# Shaping a nanobody against an anti-sigma factor antagonist

A threonine, a small polar residue among leucine and isoleucine neighbours, marks this largely helical site on an anti-sigma factor antagonist from Clostridiaceae. Our binder is a nanobody. All structures and binding effects here are computed, not measured.

Target: MIIETYIQEHIKIVKISGEVNFENYREFGEGLMRSIKGSHNILLDLEGLTYLNSMGLSCIVKAYAFVKKDKRDFKLCALKEPIKKLFTITKLDKMIALYETLEDARSAYKK

Starting nanobody: QVQLQESGGGLVQAGGSLRLSCAASGSFSSFFAIGWYRQAPGKEREQVAGIYAEVLIAYADSVKGRFTISRDNDTVYLQMNSLKPEDTAVYYCAAIPKRFTSGDLGRRYWGQGTQVTVSS

A model of the two together, with the target as the first chain:
């Protein structure tokens, strides 16, 4: 699993690729928490994320809670359907903004 | 297998308060999510409040500012203040196990429910 970050138009984009599973979710959680530090609003780009379990989902929820407590926005985009289903069955899609594409999410930040 | 047991329901006048409790047979830290749902007659069951990943608290818009979810070890509470007749429902405790995948989505544990009736 790989985490890559870049800044575009004052938004920090955190791109996640590969699988988050029982063996690596702690590494994922630590890397994610490092990548969301600072003052930027956060956009998680999940296009490259092919597998996520509940431990990985917990890492994302903890990151969301941290960013929101810090008075910053936190959005997700490009979820594959099995991963999107984790959010809908838990009702996290009612709390965390999900977008179909990176551009849709960037457009929502400009409003 | 996890068992959830609600208590604290009853009849209360509008403007009153009730506190619901949910005792879990498993450790609270062994759930991804635990919280409260309600179902009024003829309506779908809706989430009222939840705690996710031990850190994220969510409320339905209809109860924000009036209801507070909290926890103590293996017990979860719902403090309900400023109750309205529209809060009348069966309230259920529900939990999602800490370990699940998208392919194993169906195991959510439910309590038997406790009736809350708010008279005008």
């Amino acid at each position: 699993m790989i985490i890559e970050t870049y800044i575009q138009e004052h938004i920090k984009i955190v791109k996640i690729s590969g699988e988050v599973n029982f063996e690596n979710y702690r590494e994922f959680g630590e890397g994610l928490m490092r990548s969301i530090k600072g003052s930027h609003n956060i956009l998680l780009d999940l296009e490259g994320l092919t597998y996520l379990n509940s431990m990985g989902l917990s890492c994302i929820v903890k990151a969301y809670a941290f960013v929101k407590k810090d008075k910053r926005d936190f959005k997700l985009c490009a979820l594959k359907e099995p991963i999107k289903k984790l959010f809908t069955i838990t009702k996290l899609d009612k709390m965390i903004a999900l977008y179909e594409t990176l551009e849709d999410a960037r457009s929502a930040y400009k409003k | 297998q996890v068992q959830l047991q609600e208590s604290g329901g009853g009849l209360v006048q509008a403007g009153g308060s009730l506190r619901l409790s949910c005792a879990a047979s498993g450790s609270f830290s062994s759930f991804f999510a635990i919280g409260w749902y309600r179902q009024a007659p003829g309506k779908e069951r809706e989430q009222v409040a939840g705690i996710y990943a031990e850190v994220l608290i969510a409320y339905a818009d209809s109860v924000k500012g009036r209801f507070t979810i909290s926890r103590d070890n293996d017990t979860v509470y719902l403090q309900m203040n400023s109750l309205k007749p529209e809060d009348t429902a069966v309230y259920y405790c529900a939990a999602i196990p800490k370990r699940f995948t998208s392919g194993d989505l169906g195991r959510r544990y439910w309590g038997q429910g406790t009736q809350v009736t708010v008279s005008s």

Numbering runs sequentially along each chain, without an antibody scheme. Each step alters the parent, the best nanobody so far.

## F32L+L56F

What if a ring and a leucine trade places? Predicted affinity decreases sharply. In the parent, Phe32 in CDR1 touches the target's Leu57, Ser58, Thr90 and Leu92, while Leu56 in CDR2 meets its Val61, Tyr64 and Met95. The variant has no reliable pose, but shape probably matters as well as hydrophobicity.

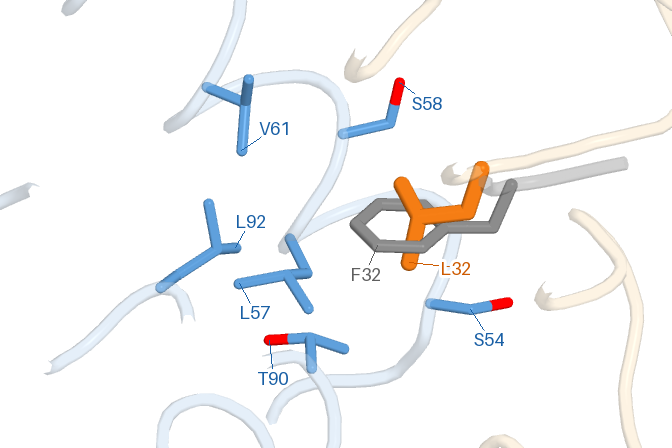
F32L, with the old side chain gray, the new one orange, and target residues including Leu57, Thr90 and Leu92 blue. In every panel, a dashed line is a polar contact in that particular model; the discussion ignores those that don't recur across predictions.

## F32W+L56I

What about a larger ring and a leucine isomer? Predicted binding is much weaker. Trp32 hydrogen-bonds to the target's Ser54 and Ser58, but Ile56 gives up its Tyr64 and Met95, and binder Tyr52 leaves target Leu92. The new bonds apparently cannot repay the lost packing.

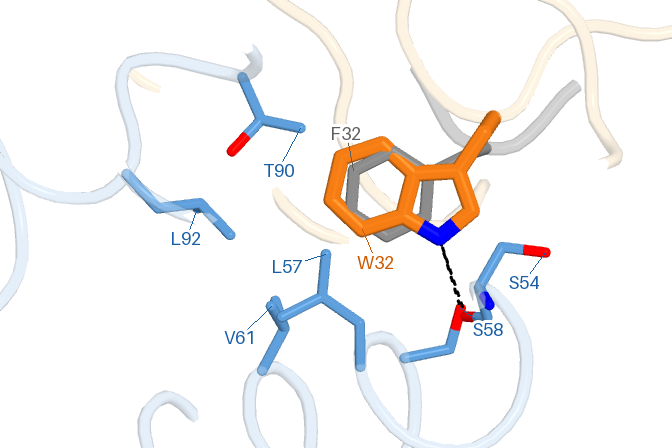
F32W near target Ser54, Leu57 and Ser58.

## A53G+S102G

Can two small residues become glycines? The pair is predicted to impair binding severely. Ala53 in CDR2 lay against target Ser58, Val61 and Lys62, and Ser102 in CDR3 against target Pro82 and Leu86. No convincing complex emerges; glycine may remove packing and loosen both loops.

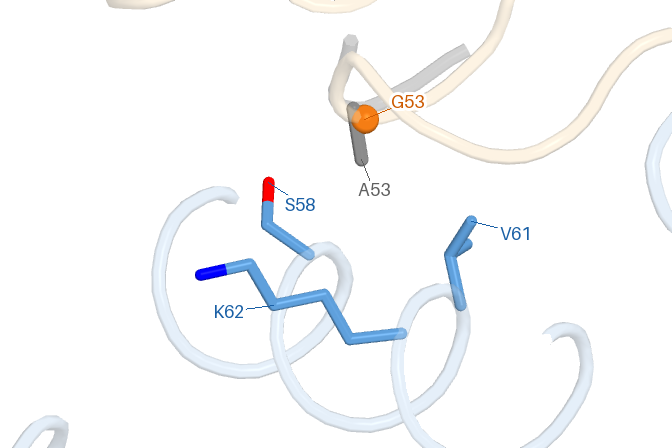
A53G near target Ser58, Val61 and Lys62.

## A58S+S102L

What does adding a hydroxyl to CDR2 and a leucine to CDR3 do? Predicted affinity increases, making this the parent. Binder position 58 still touches target Met95. Leu102 keeps the target's Pro82 and Leu86 and adds Lys85, plausibly covering this hydrophobic patch better than serine, though neither change is tested alone.

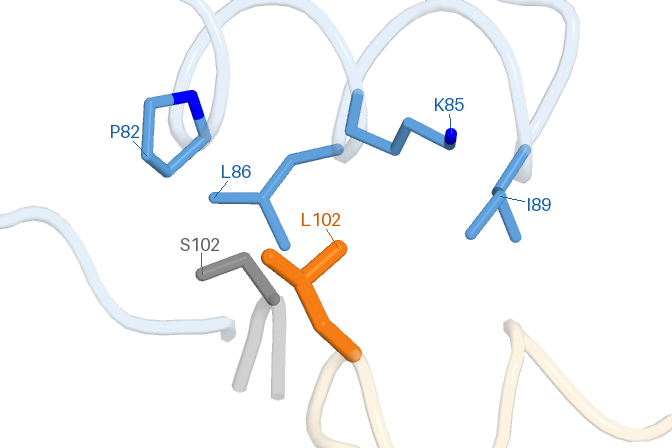
S102L near target Pro82, Lys85 and Leu86.

## F32W+Y52E

How does tryptophan fare alongside a glutamate? Predicted binding is far weaker, and the pose is uncertain. The nanobody's Phe32 and Tyr52 both leaned on target Leu92, with Tyr52 also covering Met95. A charge probably suits that greasy surface poorly, and tryptophan may crowd it.

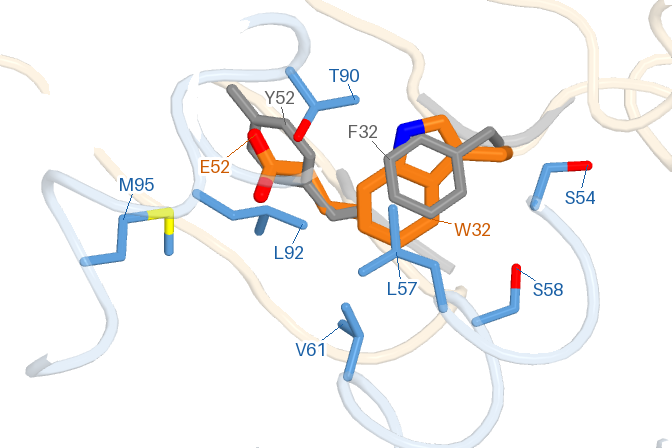
F32W+Y52E laid onto the parent's pose, near target Thr90, Leu92 and Met95.

## F32L+F100L

Can leucines stand in for two phenylalanines? Predicted affinity decreases greatly. Leu32 no longer reaches target Val61 or Leu92. Leu100 in CDR3 abandons the target's Ser54, Leu86 and Thr90 for its Asn53 and Met55, suggesting that the rings hold the loops in place.

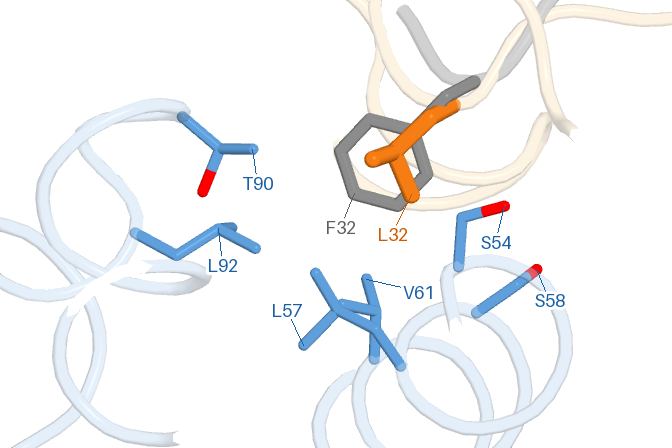
F32L near target Val61, Thr90 and Leu92.

## K98L+L102P

What follows from removing a charge and stiffening CDR3? Predicted binding is about the same, so the parent stays. Like lysine, Leu98 touches target Met55 and bonds to Ser54 through its backbone. Pro102 keeps the target's Leu86 but trades its Pro82 and Lys85 for Tyr51 and Leu52, perhaps an even exchange.

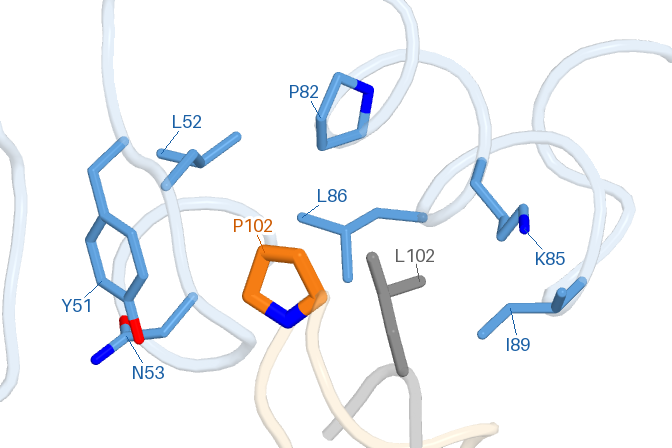
L102P near target Tyr51, Leu52, Pro82 and Leu86.

## Y52H+A53Y

Will CDR2 take a histidine beside a tyrosine? The changes are predicted to impair binding heavily, with no dependable pose. Histidine offers less hydrophobic surface to target Leu92 and Met95, and tyrosine may not fit where alanine met the helix at target Val61.

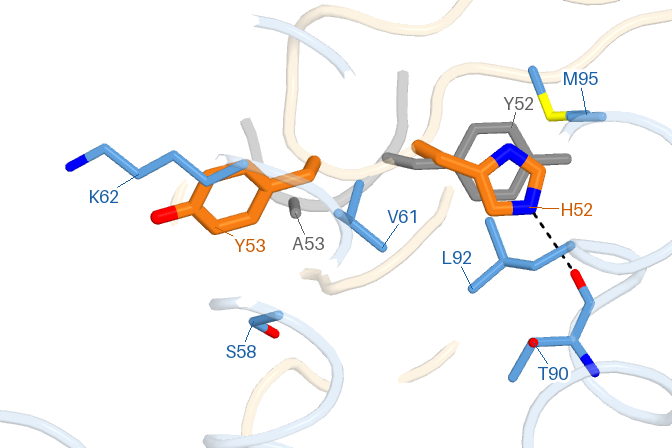
Y52H+A53Y near target Val61, Leu92 and Met95.

## F32H+R99F

Suppose CDR1 gets a polar ring and CDR3 a nonpolar one? Predicted affinity decreases steeply, and the nanobody cannot be placed with confidence. Phenylalanine might seem a good replacement for Arg99 against target Phe22, but histidine is probably a poor partner for the target's Leu57 and Leu92.

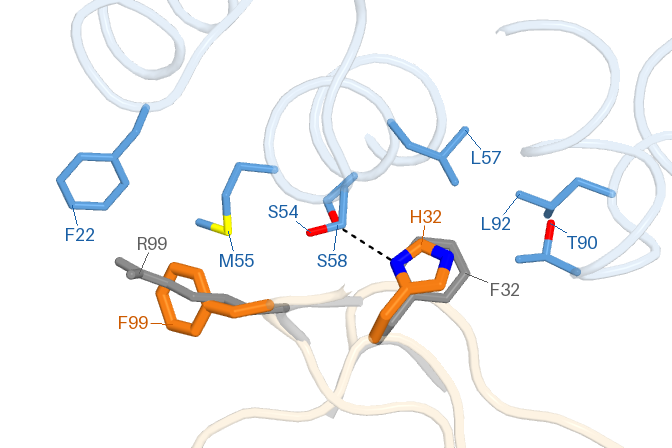
F32H+R99F near target Phe22, Leu57 and Leu92.

## A33L+A53V

What if two alanines grow? Predicted binding is stronger, and both changes carry forward. Val53 keeps alanine's contacts with target Ser58, Val61 and Lys62, perhaps more snugly, and binder Tyr52 regains a hydrogen bond to the target's Thr90 backbone. Position 33 in CDR1 has no steady contact before or after, so any contribution is probably indirect.

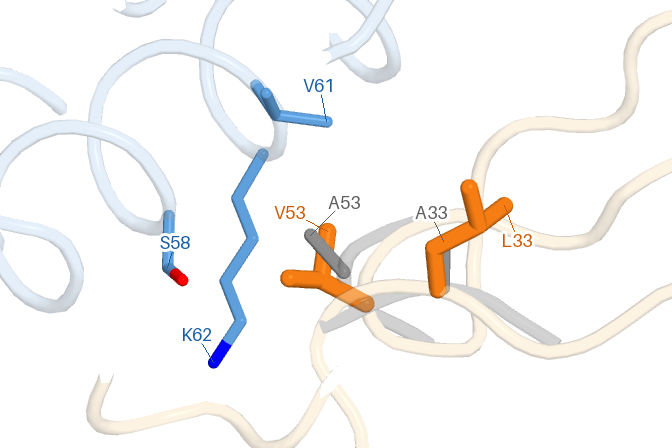
A33L+A53V with target Ser58, Val61 and Lys62.

## V55F+F100Y

Is there room for an extra ring and a hydroxyl? Predicted affinity decreases substantially. Phe55 in CDR2 touches target Lys62 and Ala65, just as valine did. Tyr100 keeps its backbone bond to the target's Ser54 but loses packing there and on Leu86 and Thr90, perhaps because the hydroxyl fits badly.

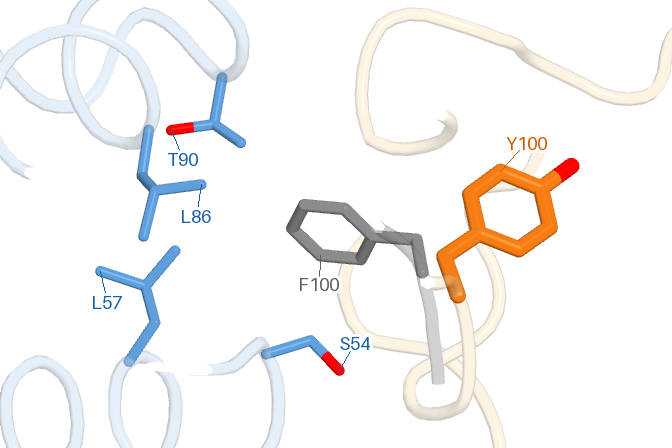
F100Y near target Ser54, Leu86 and Thr90.

## Y52F+S58I

What happens when CDR2 sheds two hydroxyls? Predicted binding is weaker. Phe52 still covers target Leu92 and Met95 but loses Thr90, hydrogen bond included. Ile58 touches the same Met95 that serine did, so the missing bond is the likelier cause.

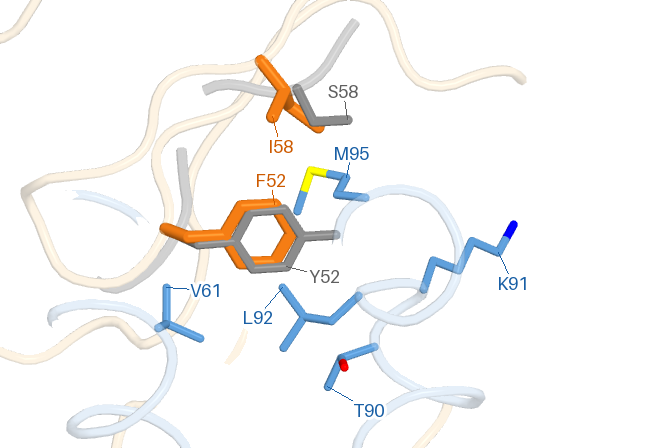
Y52F+S58I near target Thr90, Leu92 and Met95.

## I57L+F100L

How does Leu100 fare with a conservative CDR2 change? The pair is predicted to impair binding. Binder position 57 only grazes target Met95 either way. Leu100 lets go of the target's Leu86 and Thr90 and merely brushes its Ser54, again suggesting that leucine cannot fill the ring's space.

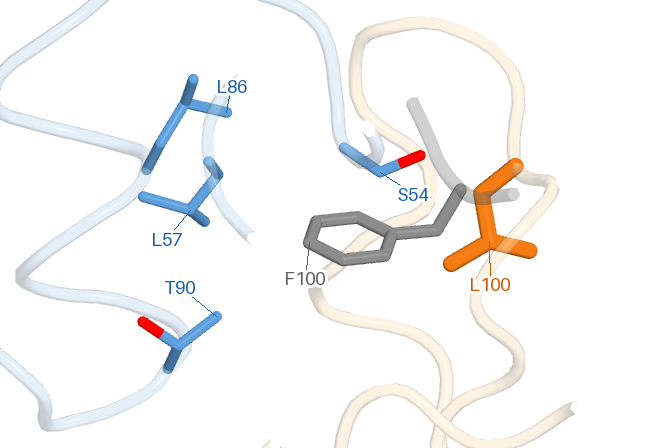
F100L near target Ser54, Leu86 and Thr90.

## Y52M+F100M

Can flexible methionines mimic aromatic rings? Predicted binding is far weaker. Met52 retains only target Leu92, and Met100 only the backbone bond to target Ser54. A new salt bridge from binder Glu54 to target Lys62 apparently cannot make up for the lost packing.

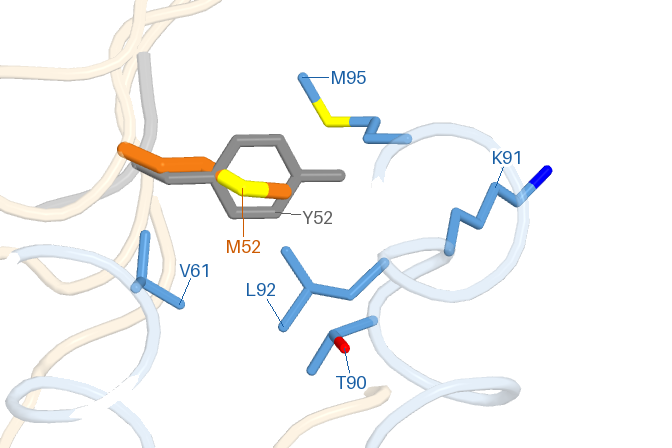
Y52M near target Thr90, Leu92 and Met95.

## Y52F+L56P

What about pairing Phe52 with a proline? Predicted affinity decreases drastically, and no trustworthy pose remains. Phenylalanine lacks the hydroxyl for bonding to target Thr90, while proline may bend CDR2 and forfeit leucine's reach to target Val61, Tyr64 and Met95.

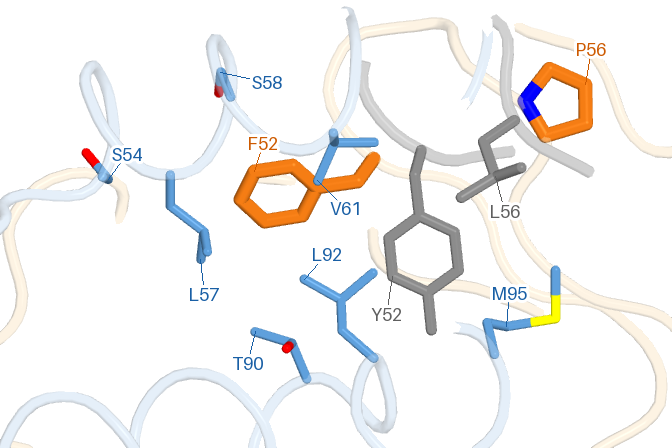
Y52F+L56P near target Val61, Thr90 and Met95.

## S58F+L105M

Do a ring in CDR2 and a methionine in CDR3 make a difference? Predicted affinity is essentially unchanged, and the parent stays. Phe58 meets target Met95 as serine did, while Met105 only skims the target's Ile89, where leucine packed. Both positions seem tolerant, unless the effects cancel.

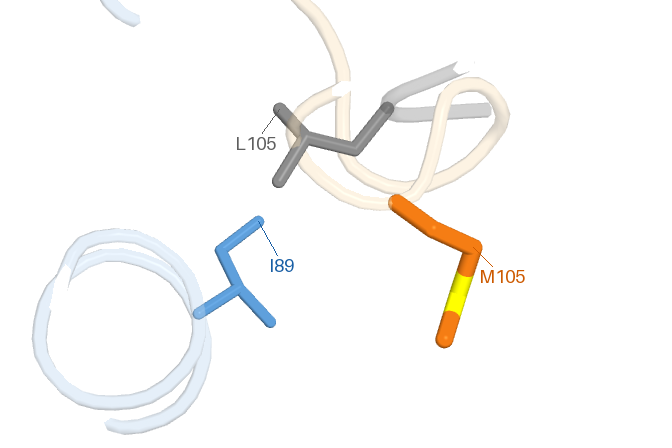
L105M near target Ile89.

## I96L+K98L

What do two more leucines bring to CDR3? They are predicted to improve binding, and both are kept. Leu96 lightly touches target Thr90, where isoleucine had no steady contact. Leu98 preserves the contacts with target Ser54 and Met55 while removing a positive charge near its Lys62, and binder Phe100 gains target Ile89. Reduced repulsion may help, though K98L brought no net gain alongside L102P.

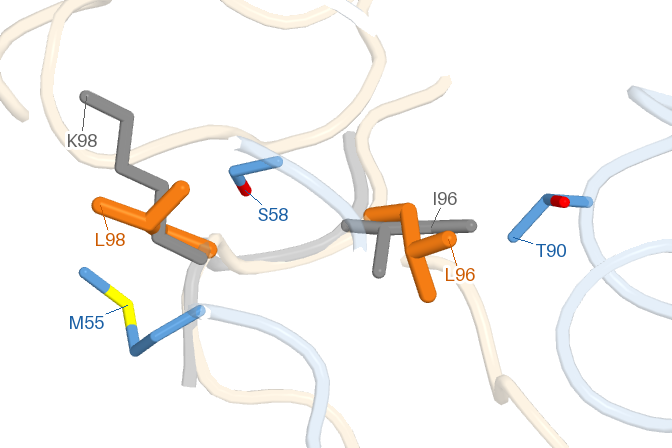
I96L+K98L near target Met55, Ser58 and Thr90.

## Y52R+L56Y

Can arginine and tyrosine serve here as hydrogen-bond donors? Predicted binding is much weaker. Arg52 keeps the bond to target Thr90 but loses packing on it and on Leu92. Tyr56 bonds to the target's Tyr64 and touches its Ala65 but leaves Val61. Hydrogen bonds again seem a poor substitute for hydrophobic fit.

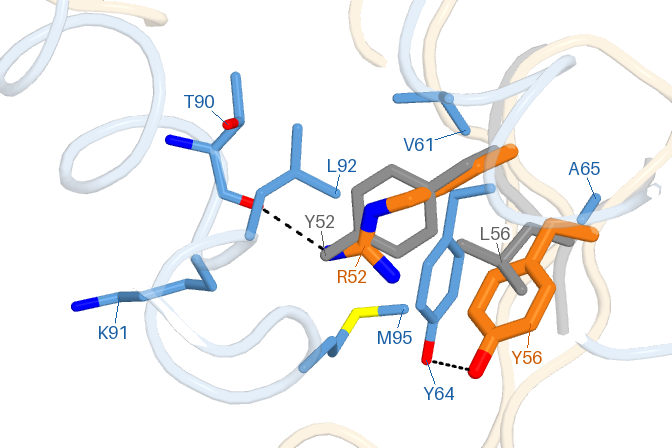
Y52R+L56Y near target Val61, Tyr64, Thr90 and Leu92.

## The resulting nanobody

The best design carries A33L+A53V+A58S+I96L+K98L+S102L. Its modelled interface is confident, and its predicted binding is far stronger than at the start.

Final nanobody: QVQLQESGGGLVQAGGSLRLSCAASGSFSSFFLIGWYRQAPGKEREQVAGIYVEVLISYADSVKGRFTISRDNDTVYLQMNSLKPEDTAVYYCAALPLRFTLGDLGRRYWGQGTQVTVSS

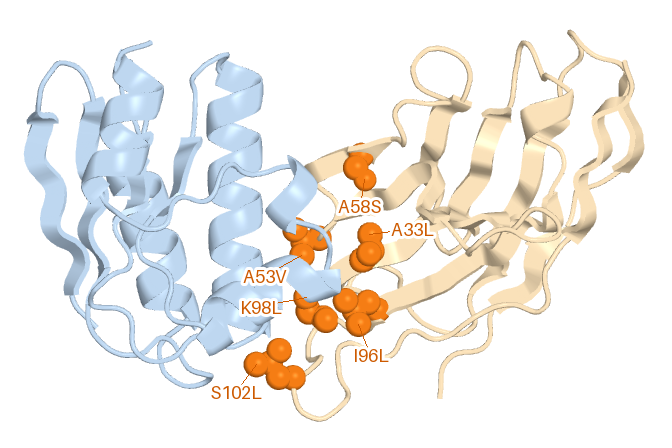
The final complex, with the target pale blue, the nanobody pale orange and the changed side chains as orange spheres.

## What this target wants

The predictions favor three aromatic residues around the target's Thr90. Binder Phe32 packs against target Leu57 and Leu92, Tyr52 covers target Leu92 and Met95 while bonding to the Thr90 backbone, and Phe100 lies against target Ser54, Leu57, Leu86 and Ile89. Every variant replacing one of them has weaker predicted binding, although each also carries a second change.

Around them, the predictions favor aliphatic side chains: valine at binder position 53 and leucine at 56 against target Val61, leucine at 98 against target Met55, and leucine at 102 against target Pro82, Lys85 and Leu86. Hydrogen bonds from the CDR3 backbone to target Ser54, and from binder Arg108 to the target's Ile89 backbone, complete the interface. Binder positions 58 and 105 appear more forgiving.

The same predictions argue against resizing the three rings or making them more polar, putting a charge at binder position 52, introducing glycine or proline into CDR2, and trading hydrophobic packing for new polar contacts.